# A minibinder for a sporulation related domain

The binder covers the edge of a β-sheet, and part of the adjoining face, on a sporulation related domain-containing protein from Pseudomonadota. This surface offers exposed backbone, several arginines and a few hydrophobic side chains. Every structure and outcome here is computed, with the effects of mutations inferred from predicted complexes and never measured.

Target sequence: MQNTPAQSLGRYLITPLTRLTDSGQYAASVSIRRGMHDRIFRLIPRFDSAANAERYALAQGQHFVLNNQLA

Starting binder, 93 residues: GSKVLVKGLEVTIKLKNGKEVKVEIKSIKIIGKDDKYVTILADFKIEGRKIDAIIKHPADEPITVDSLIKDLAEVFIDILGPNNVVEIEYRPA

The predicted pose of the binder on its target:
């Protein structure tokens, strides 16, 4: 899972994380890293494919960084 | 503060390659609530890295030790990879 594409945005590294749940759908999280500190947002929507979960997680991570929603 | 749910929980995660990863749970706190969700901040360290996790728990469901353990396990699996994790052992404080 951690081998998915990460994206740099300024000082932040944004990494989408996906996981197949027991329901057969994919959960999405996004890790936002600066230095030795990671913040992981567990996202609420579920997806029918890992690719869709990944795209959503990456977009949410970009949104959090650009809109200063990291607290 | 007044919303601290857990301190001092120690977790050992066994990986498929035989490695054991130790997780130090610093704190688990409620940091917000709305009509749909309670927002939980879990603060921990894995392999020298400080990690915070933001978790949304349904507001109409109780927060229990078992629900927190489940939420944390899912975070750890996300970080380490579900294909890599064999076992998660918890030591409650």
């Amino acid at each position: 899972m951690q081998n998915t594409p990460a994206q740099s945005l300024g000082r932040y590294l944004i990494t989408p994380l996906t996981r197949l749940t027991d329901s057969g759908q994919y959960a999405a999280s996004v890790s936002i890293r600066r230095g030795m500190h990671d913040r992981i947002f567990r996202l609420i929507p579920r997806f029918d494919s890992a690719a869709n979960a990944e795209r959503y997680a990456l977009a949410q991570g970009q949104h959090f960084v650009l809109n200063n929603q990291l607290a | 503060g007044s919303k601290v749910l857990v301190k001092g929980l120690e977790v050992t995660i066994k990986l498929k390659n035989g490695k054991e990863v130790k997780v130090e749970i610093k704190s688990i706190k409620i940091i917000g609530k709305d009509d749909k969700y309670v927002t939980i901040l879990a603060d921990f360290k894995i392999e020298g890295r400080k990690i915070d996790a933001i978790i949304k728990h349904p507001a109409d469901e109780p927060i229990t030790v078992d629900s927190l353990i489940k939420d944390l396990a899912e975070v750890f699996i996300d970080i380490l990879g579900p294909n890599n994790v064999v076992e998660i052992e918890y030591r409650p404080a």

The binder's strand 6 pairs with the target's edge from M36 to R42 through backbone hydrogen bonds. Its helix 1 lies across the sheet, presenting D71, E74 and D78 to the target's R42 and R19, while Y37 on its strand 5 rests against the target's I44. Each mutant is built on the baseline, meaning the best design so far, and compared with it. Mutations always refer to the binder.

## Strands 5 and 6

The L41N+R49Q mutant looks, in prediction, like a far worse binder than the baseline. The binder's L41, on strand 5, only grazes the target's R39, and asparagine makes no lasting contact. On strand 6, the binder's R49 lies against the target's R33 and M36, despite sharing a positive charge with R33, whereas glutamine merely brushes the target's R33 and D38. The binder's I51 also loses its contact with D38. The shorter side chain at 49 may loosen this end of the strand, or the polar one at 41 may unsettle the fold; the pair cannot separate these explanations.

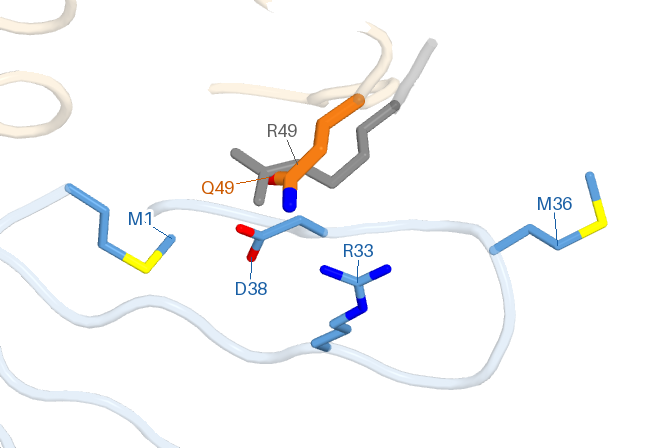
R49Q near the target's M1, R33, M36 and D38, with the old side chain in gray, the new one in orange and target residues in blue. Dashes in these pictures mark polar contacts in a single prediction; the text goes by what most predictions agree on, which may be fewer bonds.

With I46R, on strand 5, the binder's predicted affinity for the target rises. Neither isoleucine nor arginine holds a contact with the target here, and the other change is that the binder's I51 stops touching the target's I40. The contacts do not explain the gain. I46R joins the baseline.

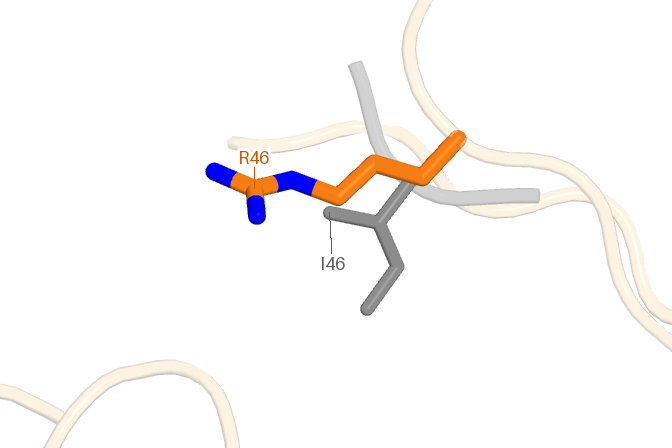
I46R, with no target residue near enough to be drawn.

## Helix 1 and the paired strand

Under D78P, modelled binding to the target is worse. The aspartate on helix 1 forms a salt bridge with the target's R19, hydrogen-bonds to its S29 and lies against its L17. Proline still touches L17 and R19 but can make neither polar interaction. The binder's E74 also loses its salt bridge to the target's R42, although D71 gains a backbone-involving hydrogen bond to that arginine and I51 returns to the target's I40. Losing the carboxylate probably matters, but proline also lacks the amide hydrogen that a helix needs, so distortion may contribute.

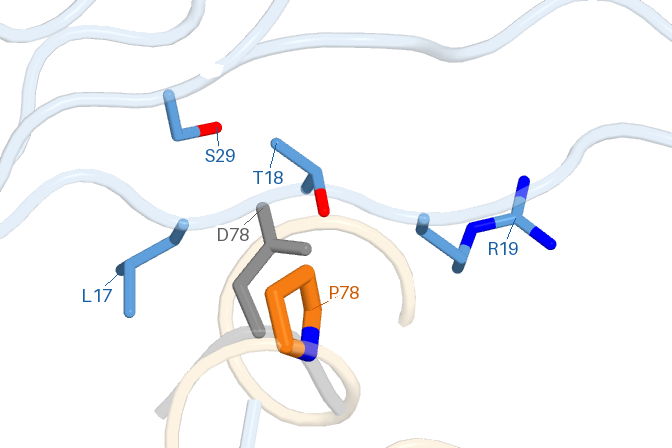
D78P beside the target's L17, T18, R19 and S29.

For R49L+D52A, the predicted call is worse. In the current baseline, the binder's R49 also forms a salt bridge with the target's D38 and a hydrogen bond to the backbone of its G35. Leucine touches the target's R33, M36, H37 and D38 but offers neither interaction. Further along strand 6, alanine keeps the backbone pairing with the target's D38 and I40, yet gives up the aspartate's hydrogen bond to H37 and salt bridge to R39. The binder shifts, and its I51 leaves D38. Nonpolar contact seems a poor substitute for these polar links, though either mutation could be responsible.

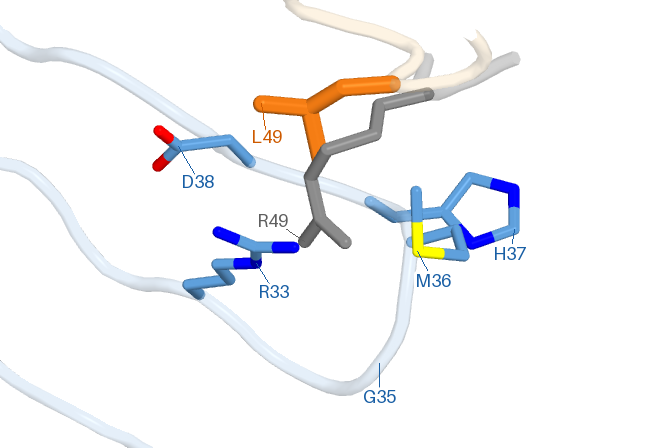
R49L among the target's R33, G35, M36, H37 and D38.

Given K50R+I54V, predicted binding stays about level. Both positions pair with the target through their backbones, the binder's 50 with M36 and D38, and its 54 with I40 and R42. These bonds survive. Arginine still lies against the target's H37, although its charge now comes near the target's R39, and valine reaches the target's R39 and F41 as isoleucine does. Conservative changes appear tolerable where the main chain does much of the work. The baseline stays.

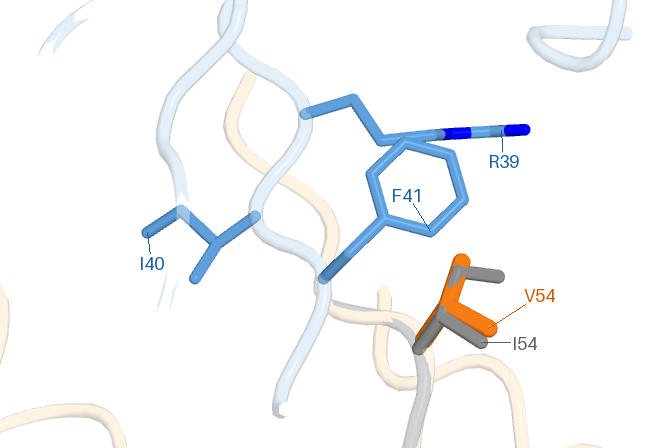
I54V next to the target's R39, I40 and F41.

The A53L mutant is predicted to be neither a better nor a worse binder than the baseline. Alanine on strand 6 hardly reaches the target's I40, while leucine settles against it. The binder's I54 picks up the target's A71, but its D52 loses the salt bridge to the target's R39. There is evidently room for a larger hydrophobic residue in the model, and the gains and loss may cancel. A53L is not kept.

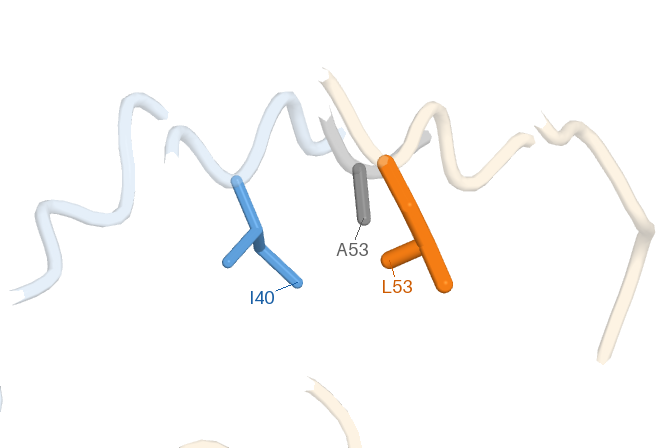
A53L facing the target's I40.

## The rim of the interface and the start of strand 6

With N83Q, the binder's computed affinity holds roughly steady. This asparagine, in a loop after helix 1, only skims the target's M1, and glutamine has no persistent partner. So marginal a contact probably contributes little, and the baseline is unchanged.

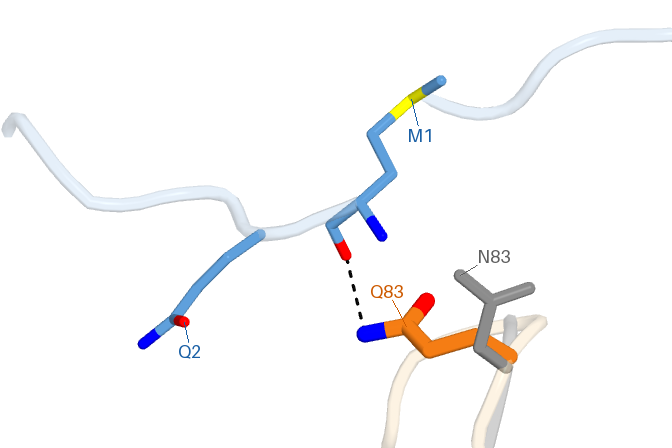
N83Q near the target's M1 and Q2.

Under Y37F+R49E, predicted binding is far worse. Phenylalanine preserves the tyrosine's contact with the target's I44. Glutamate at 49 looks attractive on paper, since it replaces a like-charge encounter with a salt bridge to the target's R33 and still touches M36. However, it loses the arginine's links to the target's G35 and D38, and D38 is itself negative. The contacts point toward R49E, although Y37F is not tested alone. A charge has to suit all its neighbours.

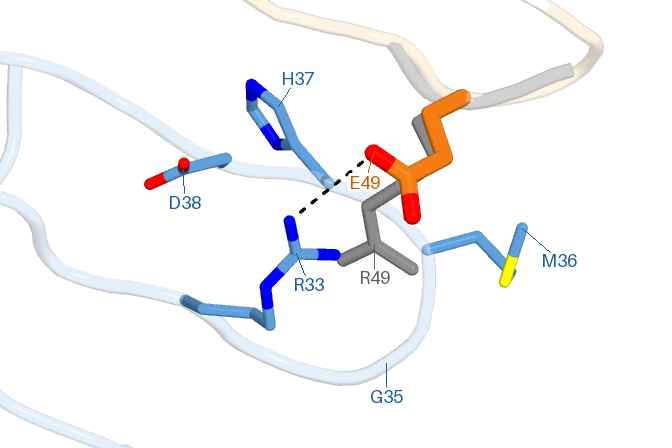
R49E with the target's R33, G35, M36, H37 and D38.

For I51N, the computed call is far worse. Isoleucine on strand 6 rests against the target's D38, whereas asparagine makes only glancing contact with D38 and H37. The binder's neighbouring D52 also stops leaning on H37. This single mutation shows that the position matters in the model. Isoleucine is hydrophobic and β-branched, so it plausibly holds the strand in shape for pairing, a job for which asparagine is poorly suited.

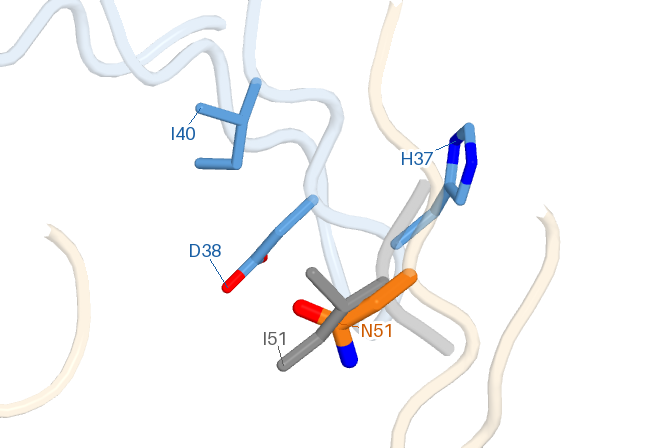
I51N beside the target's H37, D38 and I40.

Given R49K+K56T, predicted binding drops sharply. Lysine retains the positive charge at 49 but contacts only the target's M36, without the arginine's links to R33, G35 and D38. At the far end of strand 6, threonine touches the target's I44 just as lysine does. The binder's I55 loses the target's R42, while its P82 gains the target's R19. Arginine's broad guanidinium group, which can donate hydrogen bonds in several directions, may matter more than charge alone, though K56T could share the blame.

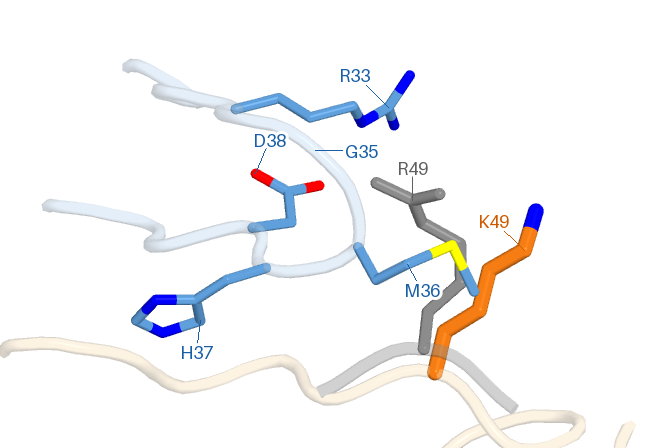
R49K near the target's R33, G35, M36, H37 and D38.

## The middle of the strand and the sheet face

The A53R+D78V mutant looks like a far worse binder in the prediction. The binder adopts a different pose in which neither new residue keeps hold of the target. Valine removes the carboxylate that engages the target's R19 and S29, echoing D78P. Arginine replaces an alanine near the target's hydrophobic I40 and adds positive charge to an arginine-rich site. Either could disfavor the original arrangement.

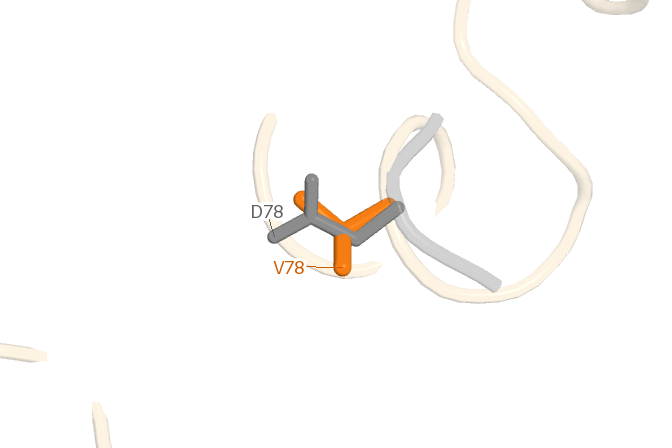
D78V, with the old binder laid onto the new pose and no target residue close enough to be drawn.

Through D52S+A53F, the binder's predicted affinity rises. Serine keeps the hydrogen bond to the target's H37, the backbone pairing and contact with R39, though not the salt bridge. Phenylalanine lies against the target's I40, which alanine scarcely reaches. The binder's V75 now meets I40 too, and its I54 and P82 gain the target's A71 and R19, respectively. Meanwhile the binder's I55, E74 and D78 lose side-chain packing with the target's R42, R19 and L17, in that order.

Fuller burial of the target's I40 is a plausible reason. Since leucine at 53 also touches I40 without a gain, the ring's size or its combination with serine may be needed. Both mutations enter the baseline.

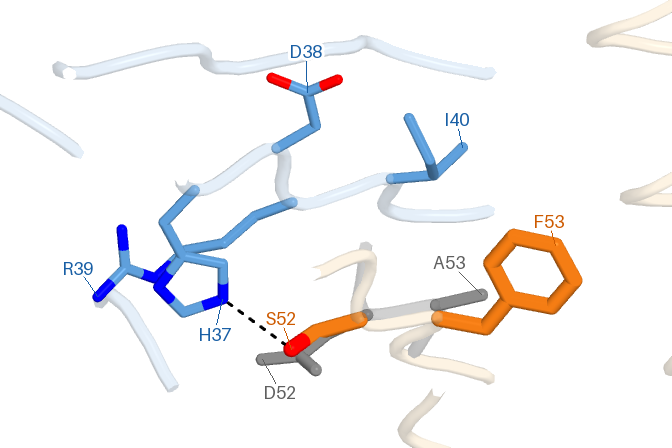
D52S+A53F along the target's H37, D38, R39 and I40.

Under R49Y+I55L, modelled binding is far worse. The binder takes up another pose, and neither new side chain finds a stable partner. Tyrosine cannot reproduce the arginine's salt bridge to the target's D38. The binder's I55 has only a slight contact with the target's R42 to lose, but leucine also removes a β-branched residue from the paired strand. The result fits the other replacements of R49 without isolating that position.

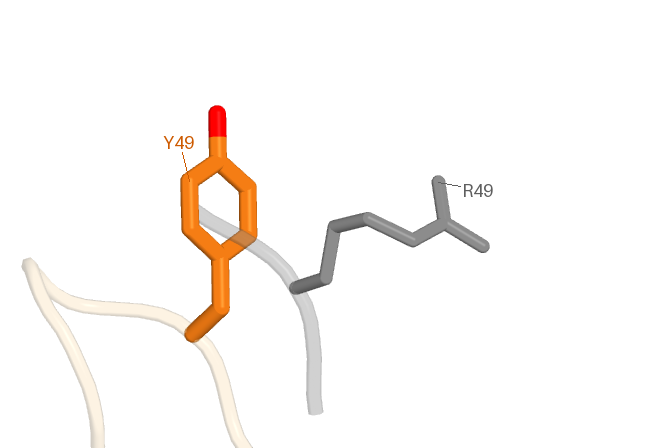
R49Y, with the old binder laid onto the new pose and no target residue within drawing range.

## The end of strand 6 and its neighbours

For K56D+E74I, the predicted call is far worse. In the baseline, the binder's K56 lies against the target's I44, and E74 on helix 1 forms a salt bridge with the target's R42. The mutant cannot be placed reliably, so its contacts cannot be read. Chemically, it brings a short, charged side chain to a hydrophobic neighbour and deprives an arginine of an acidic partner, but these remain conjectures about the cause.

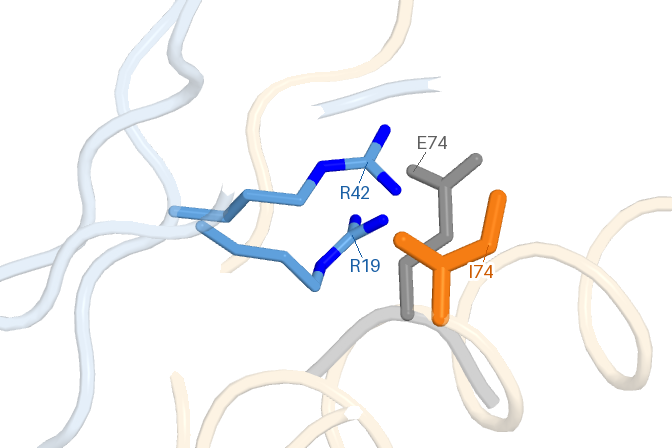
E74I near the target's R19 and R42, with the mutant laid onto the earlier design's pose.

Given Y37L+I79V, predicted binding rises. Both side chains shrink and keep their partners: leucine on strand 5 touches the target's I44, and valine on helix 1 touches its I40. The binder's K56 gains a backbone hydrogen bond with the target's R42, extending the strand pairing, and its P58 reaches I44. The binder's E74 exchanges packing against R42 for packing against the target's R19. The smaller residues may let the surfaces settle closer, though neither can be credited separately. Both are carried forward.

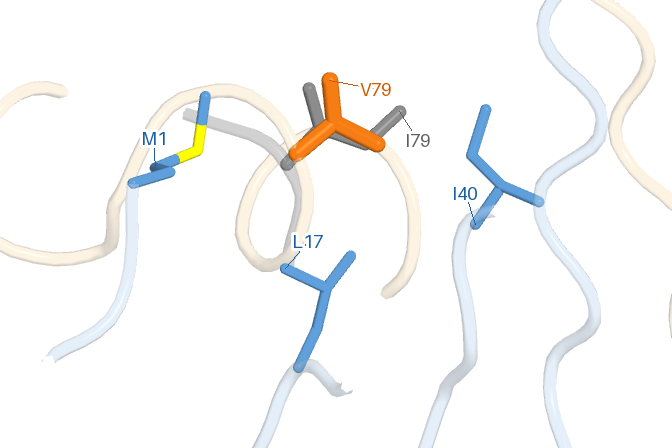
I79V with the target's M1, L17 and I40.

The S52D+P82A mutant looks about equal to the baseline in predicted binding. The restored aspartate keeps the hydrogen bond to the target's H37, the contact with R39 and the backbone pairing, but its earlier salt bridge does not return. At the binder's loop position 82, neither proline nor alanine maintains a target contact in this background. Serine and aspartate thus seem similarly acceptable at 52, which hints that A53F drives the earlier gain. The baseline stays.

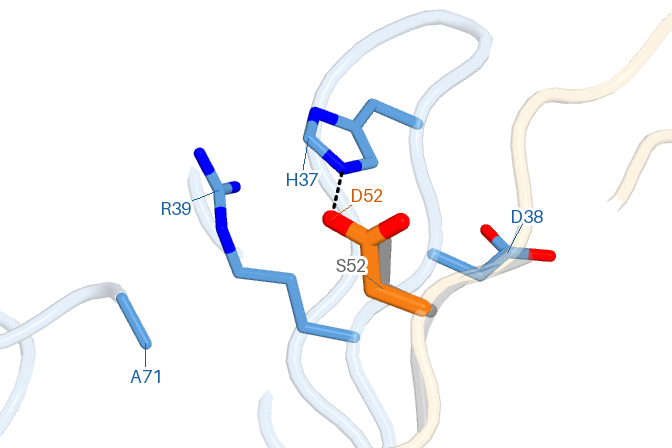
S52D beside the target's H37, D38, R39 and A71.

## What the target asks of a binder

The best design carries Y37L+I46R+D52S+A53F+I79V. It is predicted to bind far better than the starting design, and its interface is modelled with confidence.

Final binder: GSKVLVKGLEVTIKLKNGKEVKVEIKSIKIIGKDDKLVTILADFKREGRKISFIIKHPADEPITVDSLIKDLAEVFIDVLGPNNVVEIEYRPA

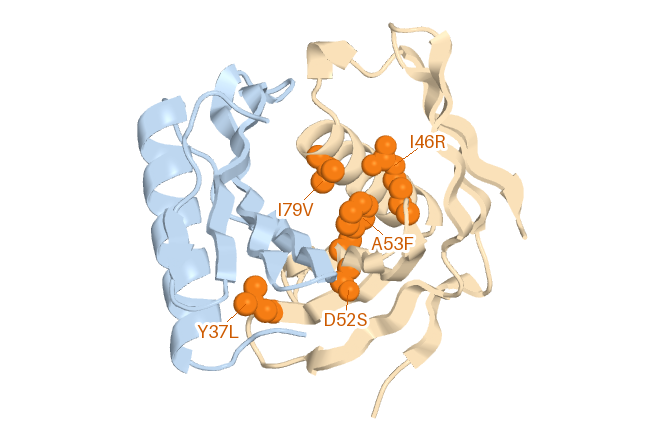
The whole final complex, with the target in pale blue, the binder in pale orange and side chains that differ from the start as orange spheres.

The predictions favor a binder strand that pairs with the target from M36 to R42, using the backbone at binder positions 50, 52, 54 and 56. They favor hydrophobic, strand-forming isoleucine at 51 and a small hydrogen-bonding residue at 52 for the target's H37. Arginine is preferred at 49, where it reaches the target's G35 and D38; every mutant replacing it fares worse, although each carries a second mutation. The binder's R46 is also favored, for reasons the contacts leave open.

Across the sheet, the predictions favor hydrophobic cover for the target's I40 from the binder's F53, V75 and V79, and for the target's I44 from the binder's L37, P58 and the aliphatic stretch of K56. Helix 1 does best with its acids intact, D71 and E74 meeting the target's R42, and E74 and D78 meeting its R19. The changes to avoid, on these predictions, are asparagine at 51 and proline at 78 and, less certainly, replacing R49, removing the acid at 74 or placing new charges at 53 and 56 beside the target's isoleucines.